# Reading a Binder Interface: A Minibinder Against an HxlR-Type Domain

The surface covered here combines three kinds of ground: a helix studded with charged side chains, a strand offering greasy and positive ones, and a proline-rich loop between strands. It belongs to an HTH hxlR-type domain-containing protein from Bacillota, a family of DNA-binding regulators. The binder is a 69-residue minibinder, built of helices.

Target sequence: MAESNKKTFYCNVELSLDIIGGKWKPLIIHHIGGAGVIRYGQLKRKIPNINERVLSRQLRELEEANLIQRKIYDEVPPRVEYSLIGMGKTLVPILNELGSWGAEYNQTYQHGEVDFENEYTE

Starting binder sequence: QEIDYSDEELQDIADDLYNYFYYKTKSTDLDEFKEFLEKYFKKMKERGMSEESLDELYEKAIKVFKNRQ

Backbone model:
């Protein structure tokens, strides 16, 4: 069953935030897009502050929004993978532009530190 | 010839076992999940997973189940 209720929005930015807004969904889309194909645990490790119940719900909502797909391989042991589909793929350049804006803001105001590559000692 | 699994690999398997179980059944019944695990564990043991890894995987899978409730 598709939608249970329709909402009224007063601009397209509000509509977009209802679909992909919040702390987690843009991050989830960004990391799935960067990986191409990713397992649940791999994604969880890329977003270390998210708990399992929240991640599971966000993934389900993104799937229901037709932005990601879940592929299940009935092998031994089973494997479950996520990837962007359809309009989910079109969000990648948009989120890259958002990241570029954030980088410029941070260059101007030194808001924080961004760790693009964490290399761990073995 | 046994297959050696890291803790991270066992955690990934545990997450995928629960995600597959829930996708397939929509069940929140622990006994049903245990039956599902038993079927897969027999096959994983046949494929070379040690009893020690299976015990660890079981504990991780049950923890995943509880954390998702």

On the target, the helical part includes Tyr40, Arg45 and Glu52, the strands supply Ile72 and Val80, and the loop supplies Asp74, Val76, Pro77 and Pro78. The binder's helix 1 lies across much of this, helix 2 sits by the loop, and the end of helix 3 reaches Tyr40 and Glu52. Both chains have a Tyr40, so watch whose residue is meant.

Structures and outcomes alike are computed; nothing was tested in the laboratory, and whether any variant truly binds is unknown. Each variant is made from the template, the best design so far, and replaces it only if its predicted binding is better.

## Tyr23→Gly

Replacing Tyr23, on the binder's helix 1, with glycine is predicted to be harmful. The tyrosine rests against the target's Ile72; the glycine makes no lasting contact with the target. Glycine has no side chain to cover a hydrophobic neighbor, which probably explains the loss. The template stays as it was.

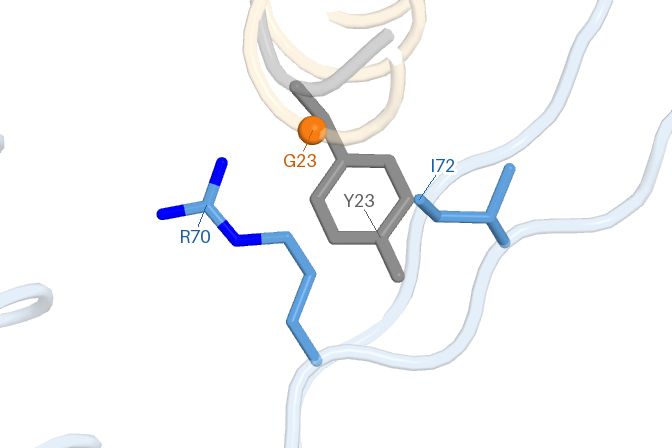
Close-up of Tyr23→Gly, old side chain gray, new one orange, and the target's Arg70 and Ile72 blue. Here and below, any dashes link polar atoms that lie close in one sampled model; some don't hold up in repeat predictions, and the text doesn't count them.

## Asp12→Glu + Tyr40→Lys

This pair, on helices 1 and 2, makes the modelled interaction much weaker. In the template, Asp12 forms a salt bridge with the target's Arg45, while the binder's Tyr40 hydrogen-bonds to Asp74 and lies against Val76 and Pro78. The model places neither new side chain reliably, so the contacts cannot explain the drop or divide the blame. The template is kept.

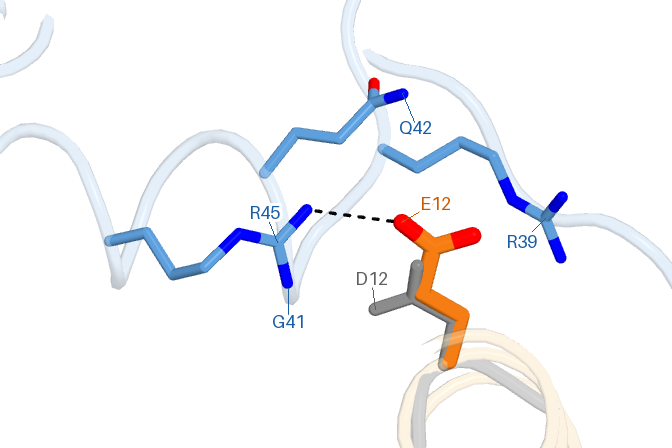
Close-up of Asp12→Glu with the target's Arg39, Gly41, Gln42 and Arg45.

## Tyr20→Gly

Glycine at position 20, on helix 1, is predicted to be harmful. Tyr20 touches the target's Ile72, Asp74 and Pro78 and hydrogen-bonds to Asp74. Gly20 keeps only marginal contact with Ile72 and Val80. The binder's Tyr23 gains contact with Arg70, but this apparently does not make up for the missing side chain. The template is unchanged.

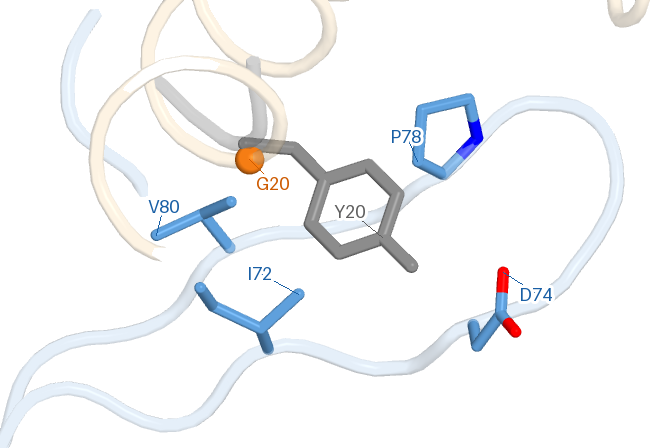
Close-up of Tyr20→Gly with the target's Ile72, Asp74, Pro78 and Val80.

## Asn19→Gln + Arg68→Met

Together, these edits on helices 1 and 3 are predicted to be helpful, and the variant becomes the new template. Asn19 touches only the target's Val80; Gln19 also meets Tyr40 and hydrogen-bonds to Arg70 and Tyr82. Arg68 gives up a hydrogen bond to Tyr40 and a salt bridge with Glu52, yet Met68 still lies against both and adds Ser56. Elsewhere, Tyr23 reaches Arg70 and Asn67 hydrogen-bonds to Glu52. Glutamine's extra length may help it reach more partners, but the pair does not show which edit matters.

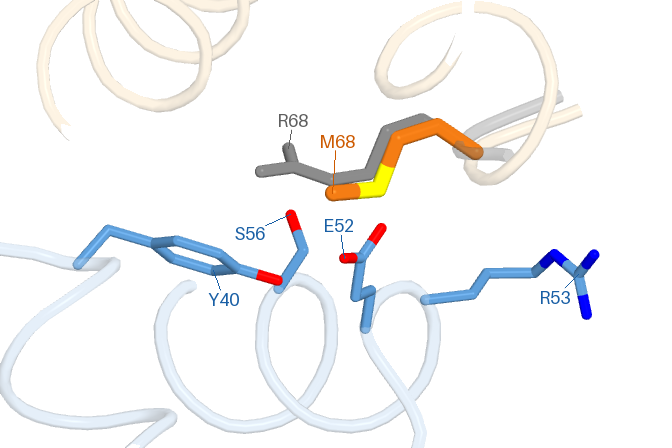
Close-up of Arg68→Met with the target's Tyr40, Glu52, Arg53 and Ser56.

## Ile13→Leu + Tyr22→Trp

These two helix 1 edits are predicted to be harmful in combination. Position 13 touches the target's Pro77 before and after, and position 22 touches Arg60 before and after. The listed contacts therefore offer no explanation, and neither edit can be singled out. The template carries on without them.

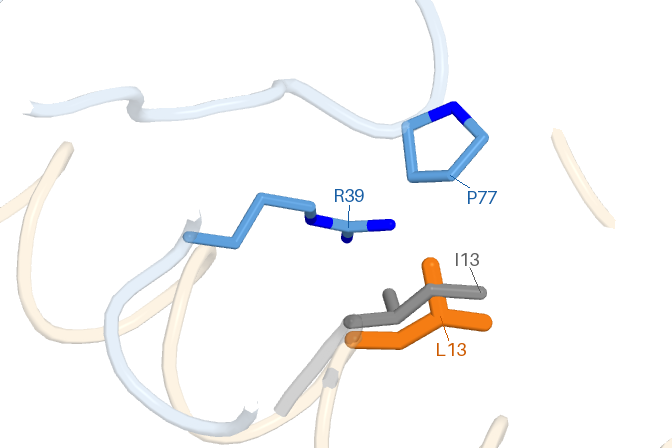
Close-up of Ile13→Leu with the target's Arg39 and Pro77.

## Tyr23→Phe

Here the edit removes only a hydroxyl, and it is predicted to be harmless. Phe23 keeps the contacts Tyr23 has with the target's Arg70 and Ile72. Set beside the harmful glycine at this position, the result suggests that the ring matters more than the hydroxyl. With no gain, the template stays.

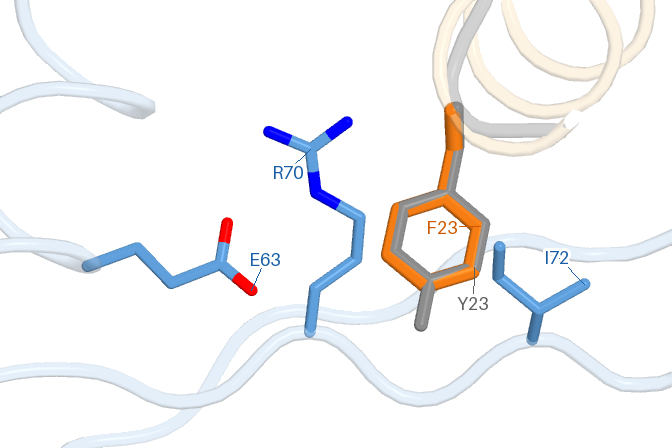
Close-up of Tyr23→Phe with the target's Glu63, Arg70 and Ile72.

## Tyr20→Phe

The same small change at position 20 also leaves predicted binding about where it was. Phe20 loses the hydrogen bond to the target's Asp74 but still touches Ile72, Asp74 and Pro78. The retained aromatic surface probably accounts for the tolerance. Tyr20 remains in the template.

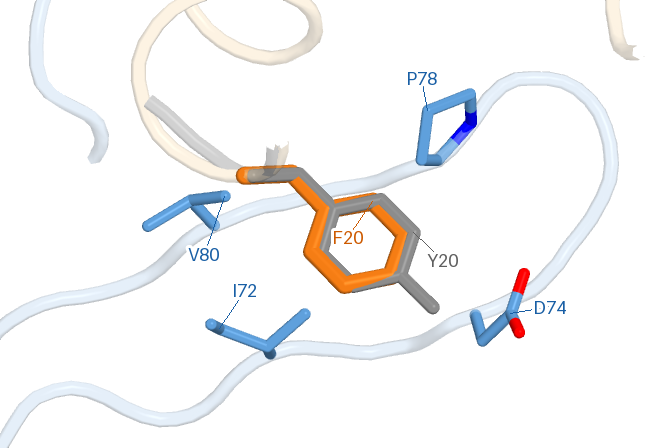
Close-up of Tyr20→Phe with the target's Ile72, Asp74, Pro78 and Val80.

## Asp15→Tyr + Tyr40→Gln

The modelled interaction gets stronger with this pair, on helices 1 and 2, and both edits enter the template. Asp15 touches the target's Tyr40 and forms a salt bridge with Lys44, but its negative charge sits near that of Glu52. Tyr15 instead contacts Tyr40, Gly41 and Glu52, and hydrogen-bonds to Glu52.

On helix 2, the binder's Tyr40 gives up its hydrogen bond to Asp74, and Gln40 makes only light contact with Val76, Pro77 and Pro78. Meanwhile, Lys24 forms a salt bridge with Asp74 and Asn67 touches Glu52. Relief of the repulsion at Glu52 may contribute, though the edits are not separated.

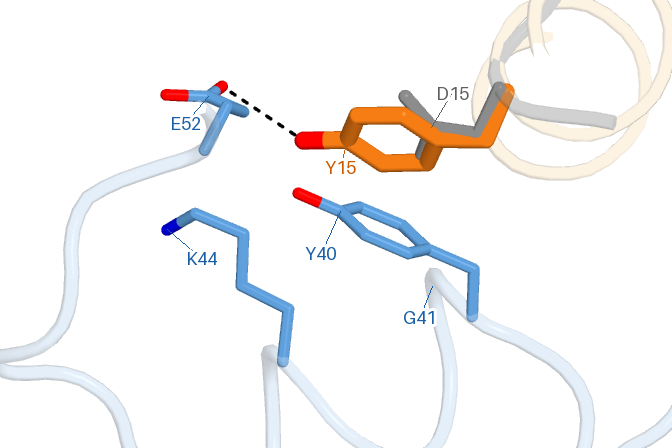
Close-up of Asp15→Tyr with the target's Tyr40, Gly41, Lys44 and Glu52.

## Tyr20→Lys + Arg47→Lys

This pair, on helices 1 and 2, is predicted to be harmless overall. Lys20 keeps the target's Ile72 but loses Asp74 and Pro78, while Lys47 stays against Val76 as Arg47 did. Lys24 loses its salt bridge with Asp74. In return, the binder's Tyr5 touches Pro77, Tyr22 touches Arg60 and Met44 touches Val76. These gains may offset the losses. The template does not change.

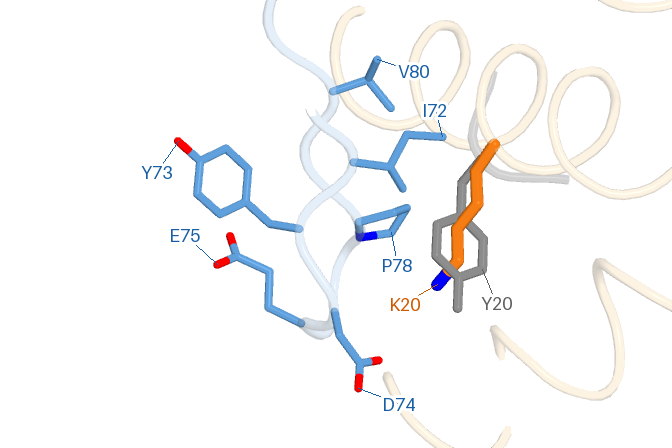
Close-up of Tyr20→Lys with the target's Ile72, Tyr73, Asp74, Glu75, Pro78 and Val80.

## Gln1→His

Histidine at position 1, in the loop at the start of the chain, makes no real difference to predicted binding. Neither Gln1 nor His1 has a lasting contact with the target, which fits the neutral result. The template keeps Gln1.

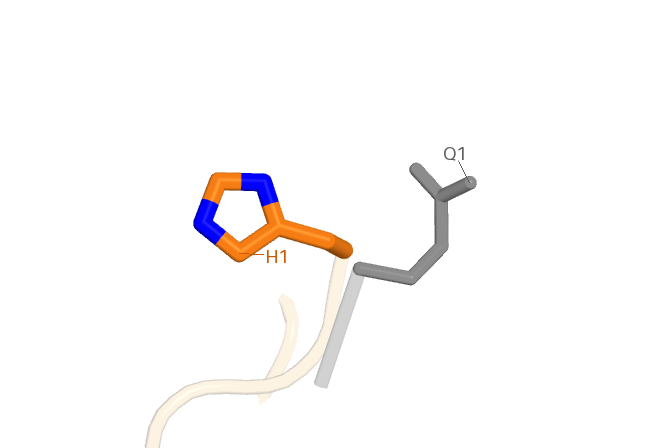
Close-up of Gln1→His, with no target residue close enough to be drawn.

## Glu8→Tyr + Ile13→Val

These helix 1 edits together are predicted to be harmful. Glu8 touches the target's Arg45 and forms a salt bridge with it; Tyr8 keeps the contact but has no charge to pair. Val13 still meets Pro77, as Ile13 does. The lost charge pairing is a plausible cause, but the second edit may share in the effect. Neither is carried forward.

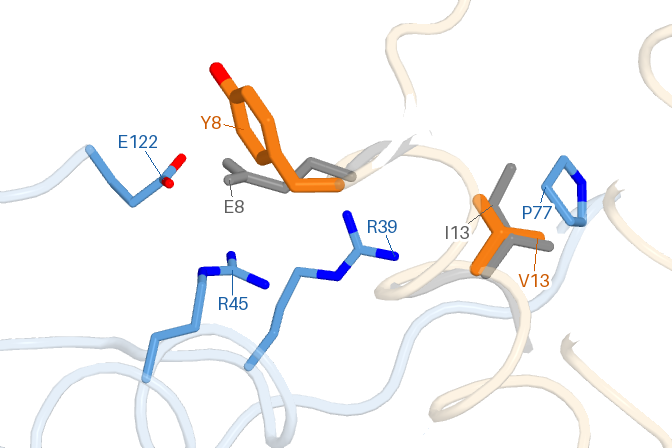
Close-up of Glu8→Tyr and Ile13→Val with the target's Arg39, Arg45, Pro77 and Glu122.

## Met44→Ala + Arg47→Glu

On helix 2, this pair leaves the predicted interaction about equally strong. Met44 touches the target's Pro77, whereas Ala44 only grazes Val76. Glu47 still lies against Val76, despite its reversed charge. Tyr22 gains contact with Arg60 and Met49 with Pro77, while Lys24 loses its salt bridge with Asp74. The mixture of gains and losses may balance out. The template stays put.

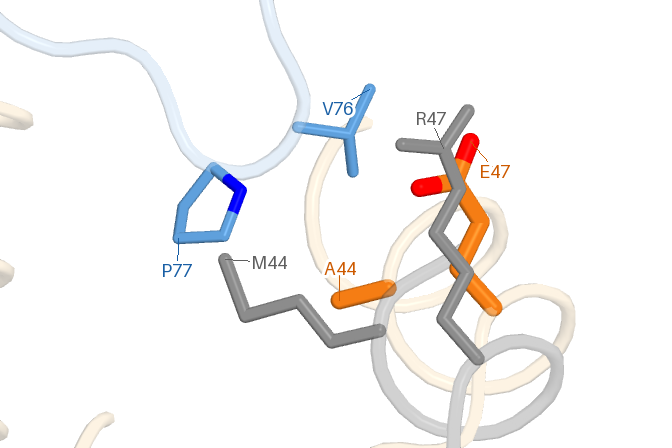
Close-up of Met44→Ala and Arg47→Glu with the target's Val76 and Pro77.

## Tyr15→His + Leu17→Asn

This helix 1 pair makes the modelled interaction weaker. His15 keeps contact with the target's Tyr40 and the hydrogen bond to Glu52, but loses Gly41. Asn17 still touches Pro78, as Leu17 does. Asparagine's polarity may suit a proline less well than leucine does, yet the two edits cannot be told apart. Tyr15 and Leu17 remain in the template.

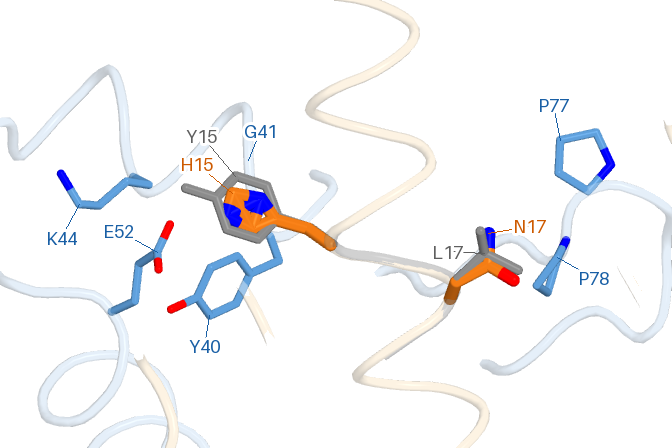
Close-up of Tyr15→His and Leu17→Asn with the target's Tyr40, Gly41, Lys44, Glu52, Pro77 and Pro78.

## Arg47→Asn

Tested alone on helix 2, this edit is predicted to be harmless. Arg47 lies against the target's Val76, and the shorter Asn47 has only a light touch there. That contact seems to contribute little. Arg47 stays in the template.

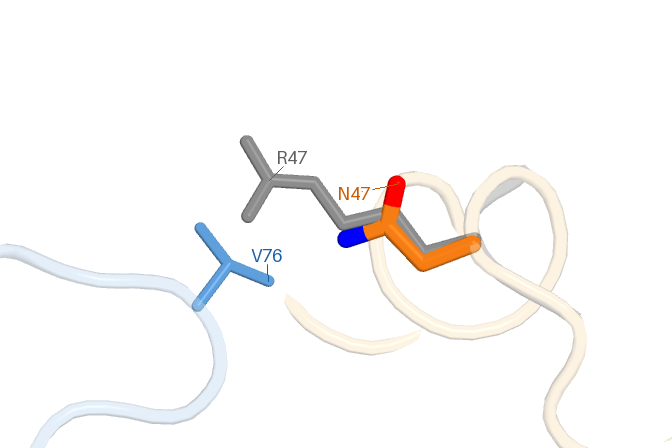
Close-up of Arg47→Asn with the target's Val76.

## Asp12→Glu + Gln69→Glu

This pair, on helix 1 and at the chain's end, is predicted to be harmful. Glu12 keeps the salt bridge with the target's Arg45, touches Arg39 and Gly41, and its side chain hydrogen-bonds to the backbone of Gly41 and Gln42. Glu69 makes a hydrogen bond to Arg53 through its own backbone, where Gln69 has only slight contact. The contacts look richer, so they do not explain the poorer result. The template is retained.

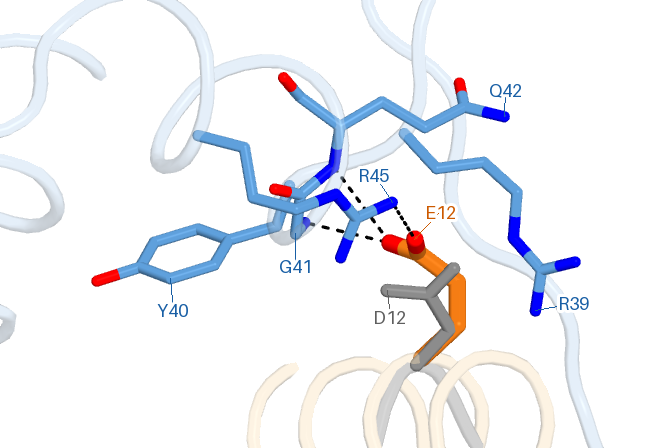
Close-up of Asp12→Glu with the target's Arg39, Tyr40, Gly41, Gln42 and Arg45.

## Tyr15→Glu + Gln40→Met

Changing these positions on helices 1 and 2 is predicted to be harmful. Glu15 still touches the target's Tyr40, but loses the hydrogen bond to Glu52 and places a like charge near it. Met40 makes fuller contact with Val76 and Pro78, while Asn67 loses contact with Glu52. Repulsion at Glu52 is a likely contributor, though not an isolated one. The template remains as before.

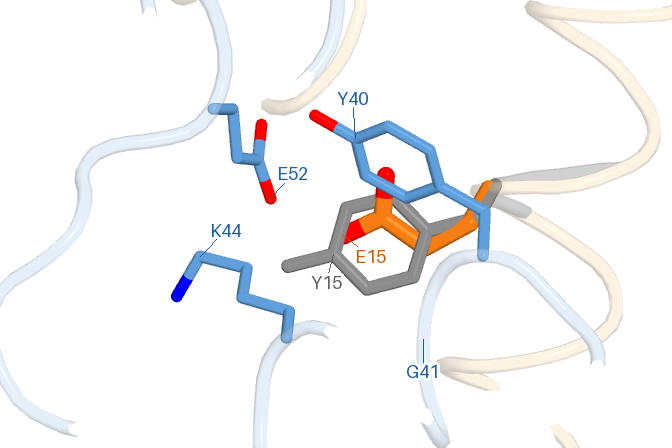
Close-up of Tyr15→Glu with the target's Tyr40, Gly41, Lys44 and Glu52.

## Tyr15→Met + Gln19→Tyr

With both helix 1 positions changed, the modelled interaction gets far weaker. Met15 touches only the target's Tyr40 and loses the hydrogen bond to Glu52. Tyr19 contacts Tyr40, Arg70 and Val80 and hydrogen-bonds to Ser56, but no longer to Arg70 or Tyr82. Asn67 also loses contact with Glu52. Lost polar pairing may matter, but the shares of the two edits are unknown. The template keeps Tyr15 and Gln19.

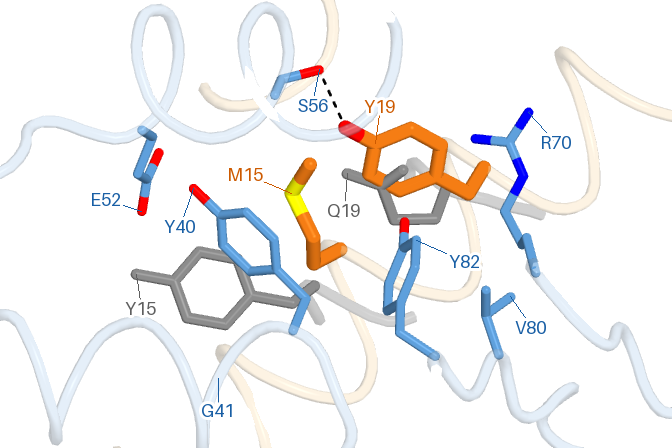
Close-up of Tyr15→Met and Gln19→Tyr with the target's Tyr40, Gly41, Glu52, Ser56, Arg70, Val80 and Tyr82.

## Phe65→Arg

Arginine at position 65, on helix 3, is predicted to be helpful, and the variant becomes the template. Neither Phe65 nor Arg65 has a lasting contact with the target. Nearby, Asn67 gains a backbone-to-backbone hydrogen bond with the target's Arg53, while Met68 loses contact with Glu52. Any benefit would seem to be indirect, and the contacts do not establish its cause.

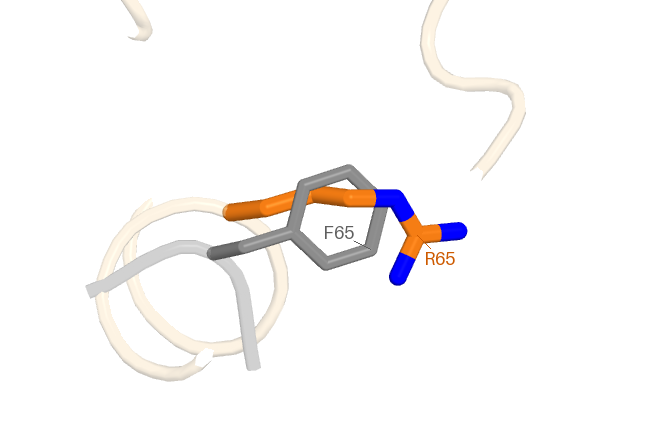
Close-up of Phe65→Arg, with no target residue close enough to be drawn.

## The best design

The best design is this last template. It carries Asp15→Tyr, Asn19→Gln, Tyr40→Gln, Phe65→Arg and Arg68→Met, and its predicted binding is far better than that of the starting design.

Final binder sequence: QEIDYSDEELQDIAYDLYQYFYYKTKSTDLDEFKEFLEKQFKKMKERGMSEESLDELYEKAIKVRKNMQ

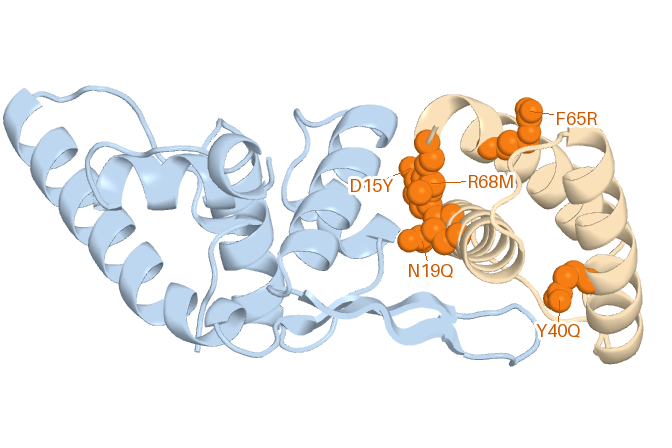
The whole final complex, target pale blue and binder pale orange, with the side chains that differ from the start as orange spheres.

## What this target wants from a binder

Helix 1 carries most of the interface. At positions 20 and 23, the predictions favor side chains with real bulk: glycine is harmful at both, and phenylalanine is as good as tyrosine. Lysine at 20 is also tolerated, in a pair, so an aromatic there is not strictly required.

At position 15, facing the target's Tyr40 and Glu52, the predictions favor tyrosine. Histidine, glutamate and methionine all appear in weaker pairs, and an acid there risks repulsion from Glu52. Position 19 favors glutamine, which can hydrogen-bond to Tyr82; tyrosine there belongs to a much weaker pair.

The target's Arg45 calls for acids at positions 8 and 12. Aspartate looks preferable at 12, since both pairs containing glutamate do worse, for reasons the contacts leave open. Asp16, never varied, pairs with Arg39 throughout. Near the prolines, keeping Ile13 and Leu17 is the safer choice, although their replacements were tested only in pairs.

Helix 2 is more forgiving. Position 47 tolerates lysine, glutamate and asparagine, and alanine at 44 does no harm in its pair. Position 40 accepts glutamine within a helpful pair, while lysine and methionine there come with weaker ones. On helix 3, Met68 arrives in a helpful pair, and Arg65 helps on its own without touching the target.

In short, the predictions favor bulk over Ile72, acids facing Arg45 and Arg39, and a neutral tyrosine beside Glu52. They advise against glycine at the helix 1 contacts and added negative charge near Glu52.